User: The target is peroxiredoxin from unclassified Candidatus Aminicenantes.

Target sequence: MAKKMVLALASSGVEKLTVGGIILSGAVAQDMEVKVFLLLGGAYAFRKDVADKIQDPGEAHYNKEELLNGFQRANVPYWLDYYKQAKELGNVTFLLCGTAGKIWISDKPEDFVDLVDEVCGIGEYISSIEEADFHIII

Starting minibinder: NIPKDEIVSLKEVMRYILKELVKGATESGKYDVFSVISNRVLLYNKLEELGIERISLKQAVEKIIEILEERGDESAKNMIKLVKEVFQ

Structure prediction before any mutation:
């Protein structure tokens, strides 16, 4: 019986997106069923015209060059690669919050990277948390 | 379980490798799982770039070690140690 995780992406900071990708990858390695909810920051990061261009930290105190150099030294791939590979290798569904999508562009999946499976509202998010073994917002 | 000589899709082999490396790193306590996951992502990208679509577990492990040896950095050396511990 597979455990269920809800992973909500609320930030578009590259460091948070990277940590979220690591968490998702670990869950897939343990054969979890994962729903990834794209909230405000996640909806921005997953836009087709944005997703391949995010390098800025979300945390105001971080020096960008220092962070990116650290990623290079630690062999950290581009943040989106974690999510792409996790979906290829595991049971992962990406759900776009429709309101969050509209804030940035639209609630149409075609305006987002092809990882996005569904558009949802807060009701589906809350219902998914009720069913989940693990709930993480980052 | 994948028999070591059975030719399967790259996706299936790399899924198995991810599971076993994370398990091995966690159980030994000697390896940084963040680093293991990150290196696995880079290795999968590299194998796809080389046009590998089907491969055995044995061949994939050998190729992964080759790629990591060419890199030669400390993270790659640690990853090789883990790969050998898990798959030898």
């Amino acid at each position: 019986m597979a455990k269920k995780m809800v992973l909500a992406l609320a930030s578009s900071g590259v460091e948070k997106l990277t940590v979220g990708g690591i968490i998702l990858s670990g869950a897939v390695a343990q054969d979890m069923e994962v729903k990834v909810f794209l909230l405000l920051g996640g909806a921005y990061a997953f836009r087709k015209d944005v997703a391949d261009k995010i390098q800025d930290p979300g945390e105001a105190h971080y020096n960008k060059e220092e962070l990116l150099n650290g990623f290079q030294r630690a062999n950290v791939p581009y943040w989106l690669d974690y999510y792409k590979q996790a979906k290829e290798l595991g049971n992962v569904t990406f759900l776009l919050c429709g309101t969050a999508g509209k804030i940035w562009i639209s609630d149409k999946p075609e305006d987002f990277v092809d990882l996005v499976d569904e558009v949802c509202g807060i009701g589906e998010y809350i219902s998914s948390i009720e069913e989940a073994d693990f709930h993480i917002i980052i | 379980n994948i028999p070591k000589d059975e030719i399967v899709s790259l996706k299936e082999v790399m899924r198995y490798i991810l599971k076993e490396l994370v398990k091995g790193a966690t159980e030994s306590g000697k390896y940084d799982v963040f680093s293991v996951i990150s290196n696995r992502v880079l290795l999968y990208n590299k194998l796809e770039e080389l046009g590998i679509e089907r491969i055995s577990l044995k061949q994939a492990v050998e190729k992964i070690i080759e790629i990591l040896e060419e890199r030669g950095d400390e993270s790659a050396k640690n990853m090789i140690k883990l790969v050998k511990e898990v798959f030898q």

Reply: The structures are predictions, and every verdict on binding is computed from them rather than measured.

User: What happens when the binder's asparagine 45 is changed to glutamine?

Reply: The mutation is predicted to be tolerated. Asn45, in the binder's second helix, hydrogen-bonds to the target's Asp81 and Gln85. The longer glutamine keeps only the Asp81 bond, while the binder's Tyr44 settles against the target's Glu88, perhaps offsetting the loss. The starting design remains the baseline.

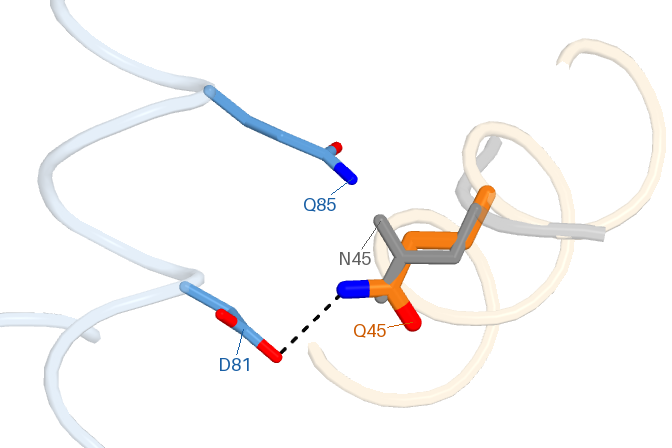
Asparagine 45 to glutamine beside Asp81 and Gln85, with the old side chain gray, the new one orange and target residues blue. The close-ups each come from a single predicted structure, whose polar contacts are dashed; the text counts only contacts that most of the models share.

User: What about leucine 18 to methionine together with valine 41 to serine?

Reply: This pair is predicted to diminish binding severely and is discarded. In the baseline, the first helix's Leu18 rests on the target's Ala29, and the second helix's Val41 nestles among the target's Pro77, Asp81, Tyr82 and Gln85. The mutant cannot be placed reliably on the target, so its contacts are unknown. A small polar serine probably fills the valine's site poorly, but the methionine may share the blame.

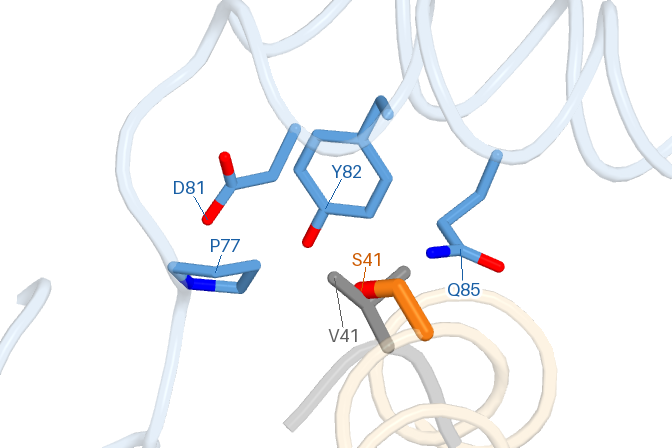
Valine 41 to serine, with the target's Pro77, Asp81, Tyr82 and Gln85.

User: And arginine 40 to leucine?

Reply: That is predicted to be advantageous, and the mutant becomes the baseline. Arg40, in the second helix, hydrogen-bonds to the target's Gln85, which leucine only grazes. The contacts don't explain the gain. Possibly a compact, helix-friendly residue suits this spot better than a long, flexible, charged one.

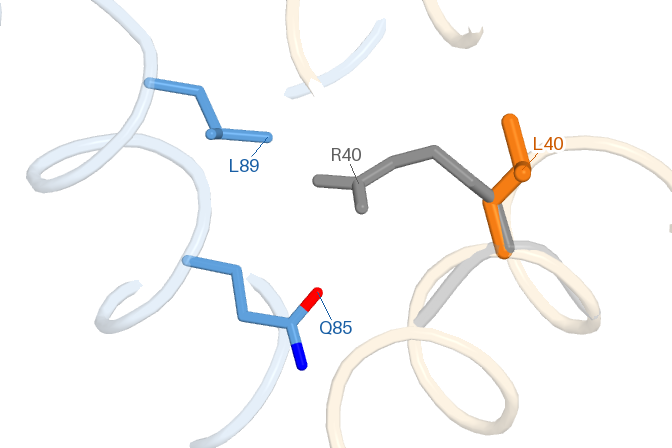
Arginine 40 to leucine, with the target's Gln85 and Leu89.

User: How does valine 41 to leucine fare?

Reply: It is predicted to diminish binding, so valine stays. Leucine still touches the target's Pro77, Asp81, Tyr82 and Gln85, but the binder's backbone here loses its hydrogen bond to Gln85. The binder's Asn45 also lets go of Asp81 and Gln85. The extra bulk may hold the helix too far out for these bonds to form.

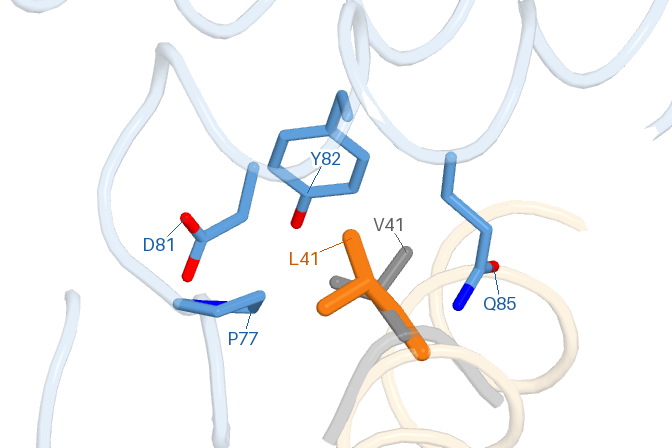
Valine 41 to leucine among the target's Pro77, Asp81, Tyr82 and Gln85.

User: Suppose arginine 15 goes to threonine and leucine 42 to phenylalanine.

Reply: Together they are predicted to be damaging, and neither is kept. From the first helix, Arg15 forms a salt bridge with the target's Asp31, lies against its Leu89 and hydrogen-bonds to that residue's backbone. The short threonine merely brushes Leu89. Leu42 covers the target's loop residues Asn75 and Pro77, whereas phenylalanine finds no lasting contact, and the binder's Arg71 loses its hydrogen bond to Asn75. Either mutation could be responsible.

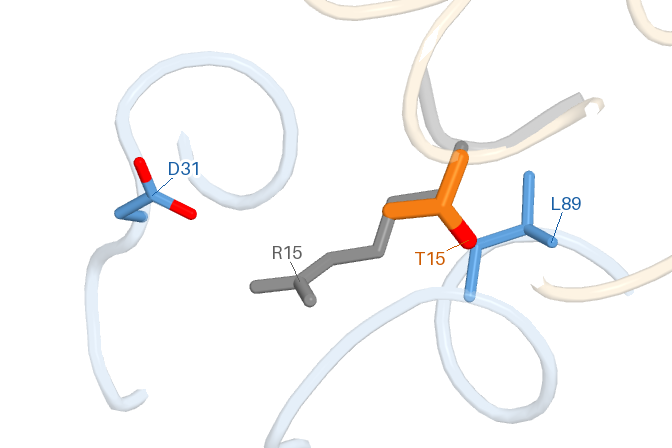
Arginine 15 to threonine, with the target's Asp31 and Leu89.

User: What does arginine 15 to lysine do?

Reply: Predicted binding is essentially unchanged. Lysine preserves the salt bridge to the target's Asp31 and the interactions with Leu89, and also touches Val28. Either long, positive side chain seems able to serve here. The baseline keeps arginine.

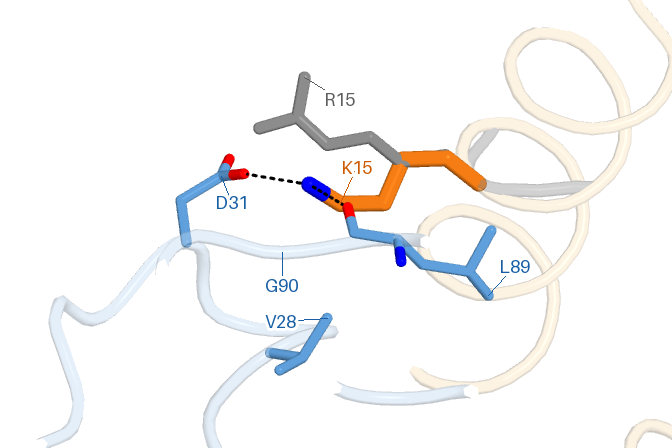
Arginine 15 to lysine near the target's Val28, Asp31 and Leu89.

User: How about serine 38 to phenylalanine with tyrosine 44 to lysine?

Reply: The combination is predicted to be highly damaging and is dropped. Ser38, in the second helix, hydrogen-bonds to the target's Tyr82. Phenylalanine gives that up and presses against the target's Ile22, Asn75, Val76, Pro77 and Tyr82, while the binder's Arg71 releases Asn75. Lys44 stays against the target's Gln85 and trades tyrosine's hydrogen bond with Glu88 for a salt bridge, but leaves Leu89 uncovered. Crowding at 38 and lost packing at 44 are both plausible causes.

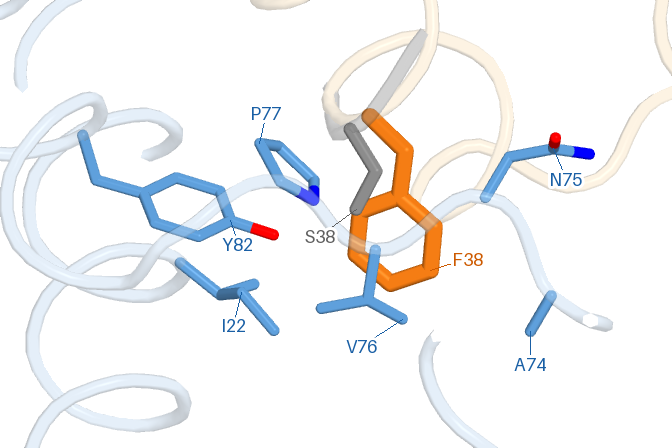
Serine 38 to phenylalanine, with the target's Ile22, Asn75, Val76, Pro77 and Tyr82.

User: And serine 38 to glutamate on its own?

Reply: This is predicted to diminish binding sharply, so serine remains. The hydrogen bond to the target's Tyr82 disappears, and a charged side chain now lies against the nonpolar Val76 and Pro77. The binder's Arg15 and Arg71 also lose their links to the target's Asp31 and Asn75. The site probably has little room and little to stabilize a charge.

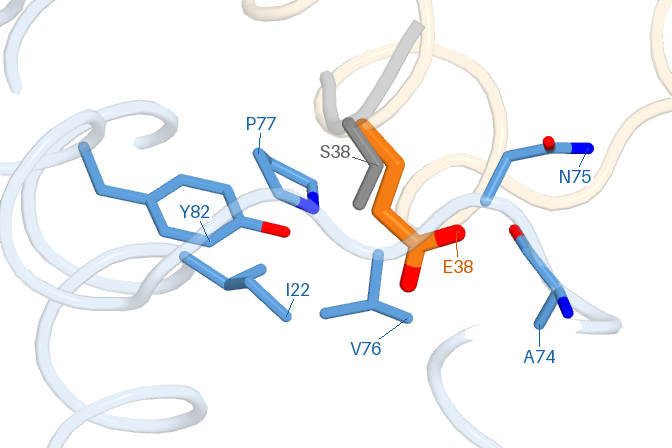
Serine 38 to glutamate, with the target's Val76, Pro77 and Tyr82.

User: What comes of lysine 11 to arginine?

Reply: It is predicted to be tolerated, with no clear gain, and lysine is retained. Both residues lean from the first helix onto the target's Glu88, so the swap preserves the charge and the contact.

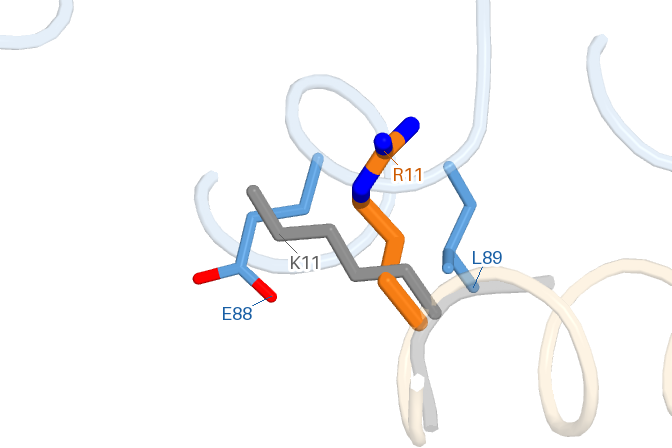
Lysine 11 to arginine beside the target's Glu88 and Leu89.

User: And valine 8 to leucine?

Reply: The predicted effect is neutral. This position lies in a binder loop, and neither side chain consistently reaches the target, which probably explains the indifference. The baseline stands.

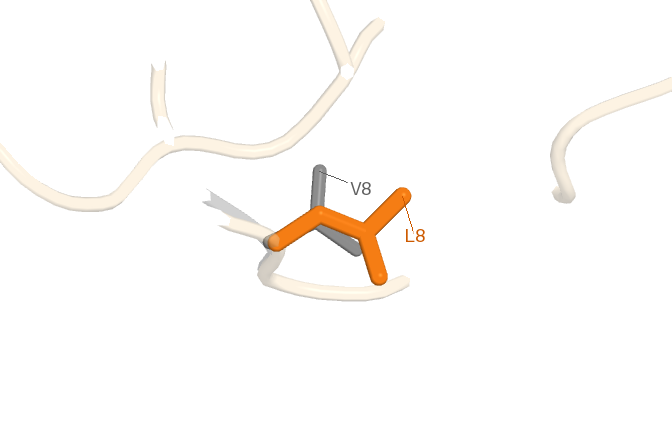
Valine 8 to leucine, with no target residue near enough to be drawn.

User: What if leucine 40 goes to glutamate and leucine 42 to phenylalanine?

Reply: That mutant is predicted to diminish binding and is set aside. Glu40 skims the target's Gln85 and Leu89, adding little to leucine's faint contact. Phe42 again fails to take over leucine's hold on the target's Asn75 and Pro77, and the binder's Arg15 and Arg71 lose their bonds to Asp31 and Asn75. Phenylalanine is suspect, being common to two weaker mutants, but neither isolates it.

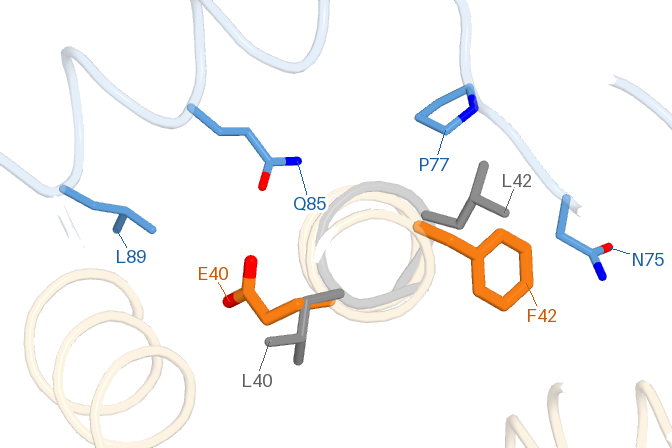
Leucine 42 to phenylalanine and leucine 40 to glutamate, with the target's Asn75, Pro77, Gln85 and Leu89.

User: How does serine 38 to valine do alongside glutamate 48 to tyrosine?

Reply: The pair is predicted to be very damaging, and the baseline holds. Valine cannot make serine's hydrogen bond to the target's Tyr82 and sits only loosely against that residue, Ile22 and the stretch from Ala74 to Pro77. The binder's Arg71 again parts from Asn75. Tyr48 removes a negative charge near the target's Glu88 but makes no stable contact. The earlier results point toward position 38, though tyrosine may contribute.

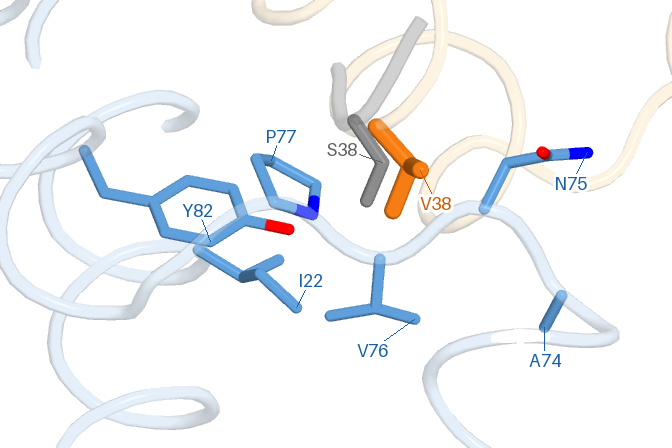
Serine 38 to valine, with the target's Ile22, Ala74, Asn75, Val76, Pro77 and Tyr82.

User: What about lysine 19 to arginine?

Reply: The swap is predicted to be tolerated and is not carried forward. Lys19, in the first helix, lies against the target's Ala29 and Asp31 and forms a salt bridge with the latter. Arginine keeps only the salt bridge, suggesting that charge matters more here than packing.

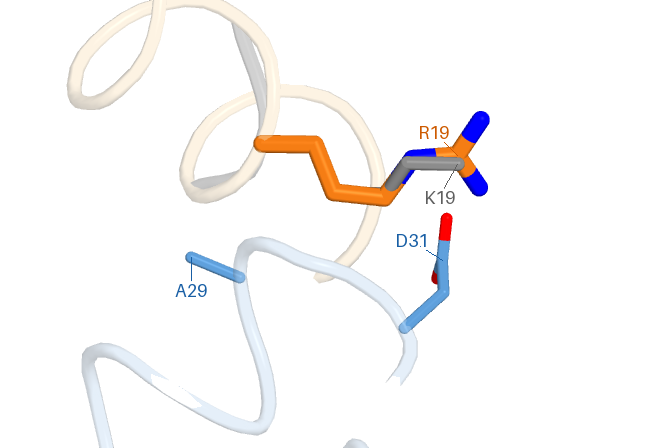
Lysine 19 to arginine, with the target's Ala29 and Asp31.

User: And isoleucine 17 to leucine with glutamate 48 to lysine?

Reply: These are predicted to boost binding, and both enter the baseline. At position 48 in the second helix, lysine turns a likely repulsion from the target's Glu88 into a salt bridge. Residue 17 stays off the interface, but its neighbors Met14 and Leu18 gain contacts with the target's Leu89 and Val28, respectively, while Arg15 loses its salt bridge to Asp31. The charge reversal is the simplest explanation, although Leu17 may help by adjusting the first helix.

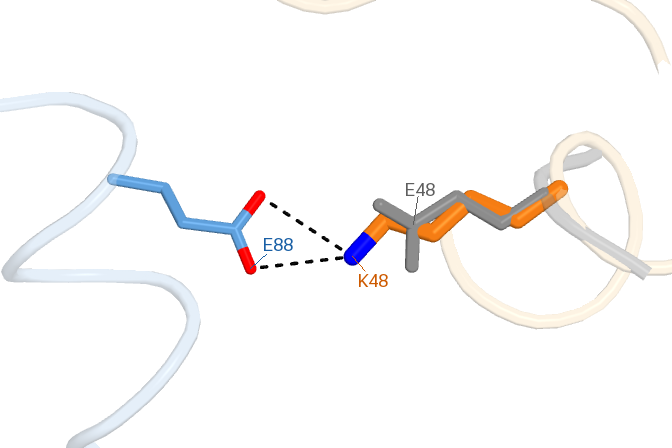
Glutamate 48 to lysine beside the target's Glu88.

User: What follows from phenylalanine 34 to leucine plus isoleucine 37 to valine?

Reply: They are predicted to be damaging, so neither is adopted. Both shrink hydrophobic side chains in the second helix. Residue 34 keeps the target's Ile22 but no longer reaches Val76, and residue 37 keeps Ser25 and Tyr82 but loses Ile22. The binder's Met14 also slips off Leu89. This greasy patch seems to need filling, though the two effects cannot be separated.

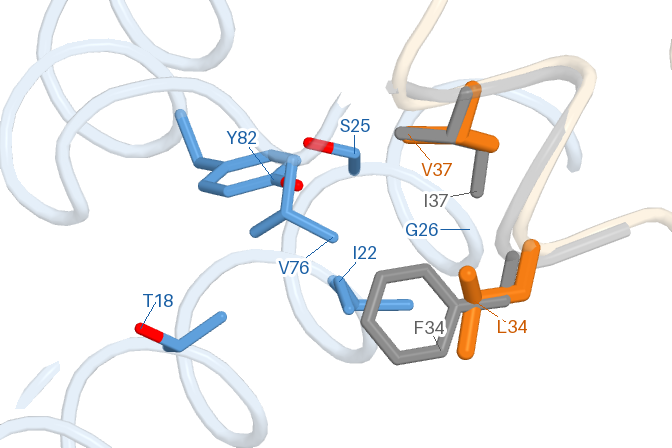
Isoleucine 37 to valine and phenylalanine 34 to leucine, with the target's Ile22, Ser25, Val76 and Tyr82.

User: How does lysine 19 to arginine behave on the current baseline?

Reply: Again, predicted binding hardly moves. Arginine maintains the salt bridge with the target's Asp31 while giving up lysine's packing against it and Ala29. Lysine stays.

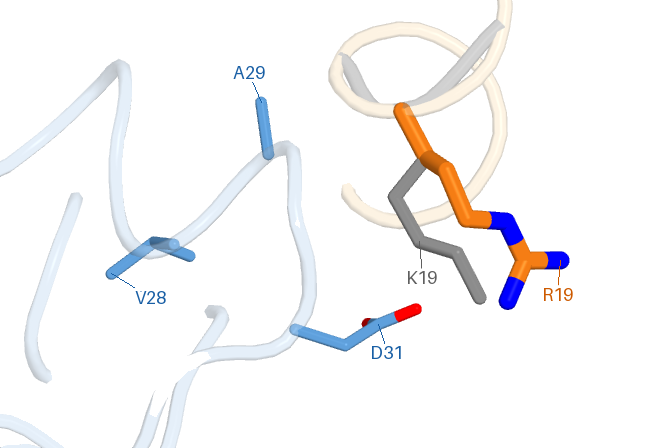
Lysine 19 to arginine near the target's Val28, Ala29 and Asp31.

User: What about serine 38 to isoleucine with valine 41 to proline?

Reply: This mutant is predicted to diminish binding greatly and is rejected. Ile38 touches the target's Val76 instead of hydrogen-bonding to Tyr82. Pro41 still meets Pro77, Tyr82 and Gln85 but loses Asp81 and the backbone bond to Gln85. The binder's Arg71 gains packing against Asn75, yet its Met14, Leu18 and Ile37 come away from Leu89, Val28 and Ser25, respectively. Proline tends to distort helices, which could compound the loss of serine.

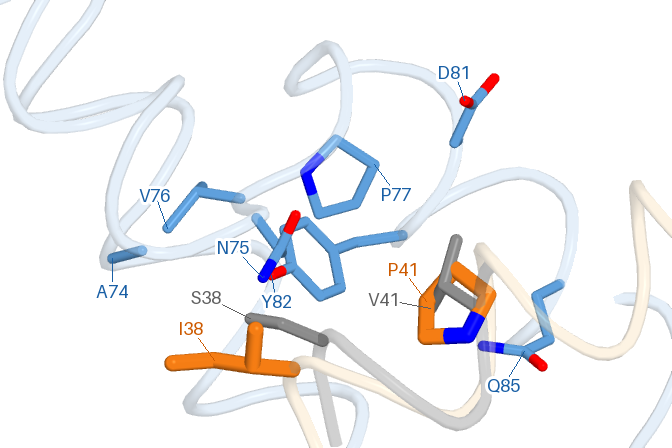
Valine 41 to proline and serine 38 to isoleucine, with the target's Val76, Pro77, Asp81, Tyr82 and Gln85.

User: And lysine 11 to arginine on this baseline?

Reply: It is once more predicted to be tolerated without benefit. Arginine rests against the target's Glu88 just as lysine does, and the baseline is unchanged.

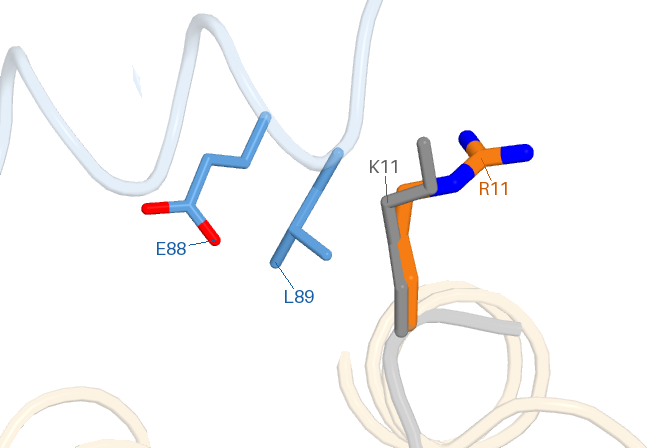
Lysine 11 to arginine, with the target's Glu88 and Leu89.

User: Which design comes out best?

Reply: The one carrying arginine 40 to leucine, isoleucine 17 to leucine and glutamate 48 to lysine, which is predicted to bind far better than the start, with a confidently modelled interface.

Final sequence: NIPKDEIVSLKEVMRYLLKELVKGATESGKYDVFSVISNLVLLYNKLKELGIERISLKQAVEKIIEILEERGDESAKNMIKLVKEVFQ

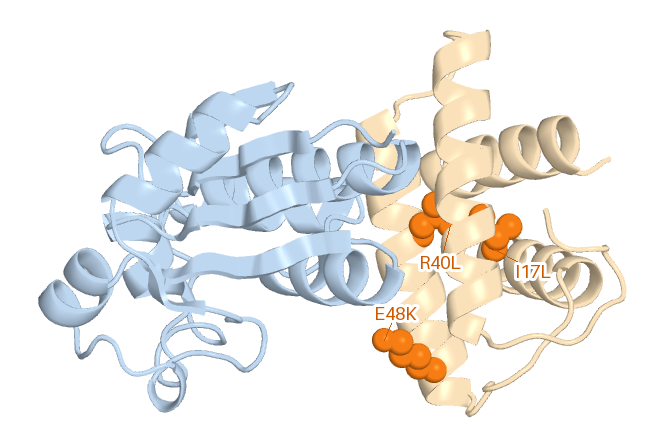
The final complex, with the target pale blue, the binder pale orange and side chains that differ from the start as orange spheres.

User: What does this target want from a binder?

Reply: The predictions favor a closely fitted second helix. Large hydrophobic residues at 34 and 37 cover the target's Ile22, Ser25, Val76 and Tyr82. Small, polar Ser38 bonds to Tyr82, compact Val41 sits among Pro77, Asp81, Tyr82 and Gln85, and Leu42 covers Asn75 and Pro77. Tyr44 spans Gln85, Glu88 and Leu89, either amide serves at 45, and leucine is preferred to arginine at 40.

They also favor positive residues facing the target's acids: lysine at 48 near Glu88, and lysine or arginine at 11 near Glu88 and at 15 and 19 near Asp31. The binder's Met14, Leu18 and Val22 add nonpolar contact with Leu89, Val28 and Ala29, while its Arg71 and Asp73 hydrogen-bond to Asn75.

The clearest things to avoid are glutamate at 38 and leucine at 41. On the evidence of paired mutations only, the predictions also disfavor larger hydrophobic residues at 38, serine or proline at 41, phenylalanine at 42, threonine at 15, an acid at 48, and shrinking 34 and 37 together.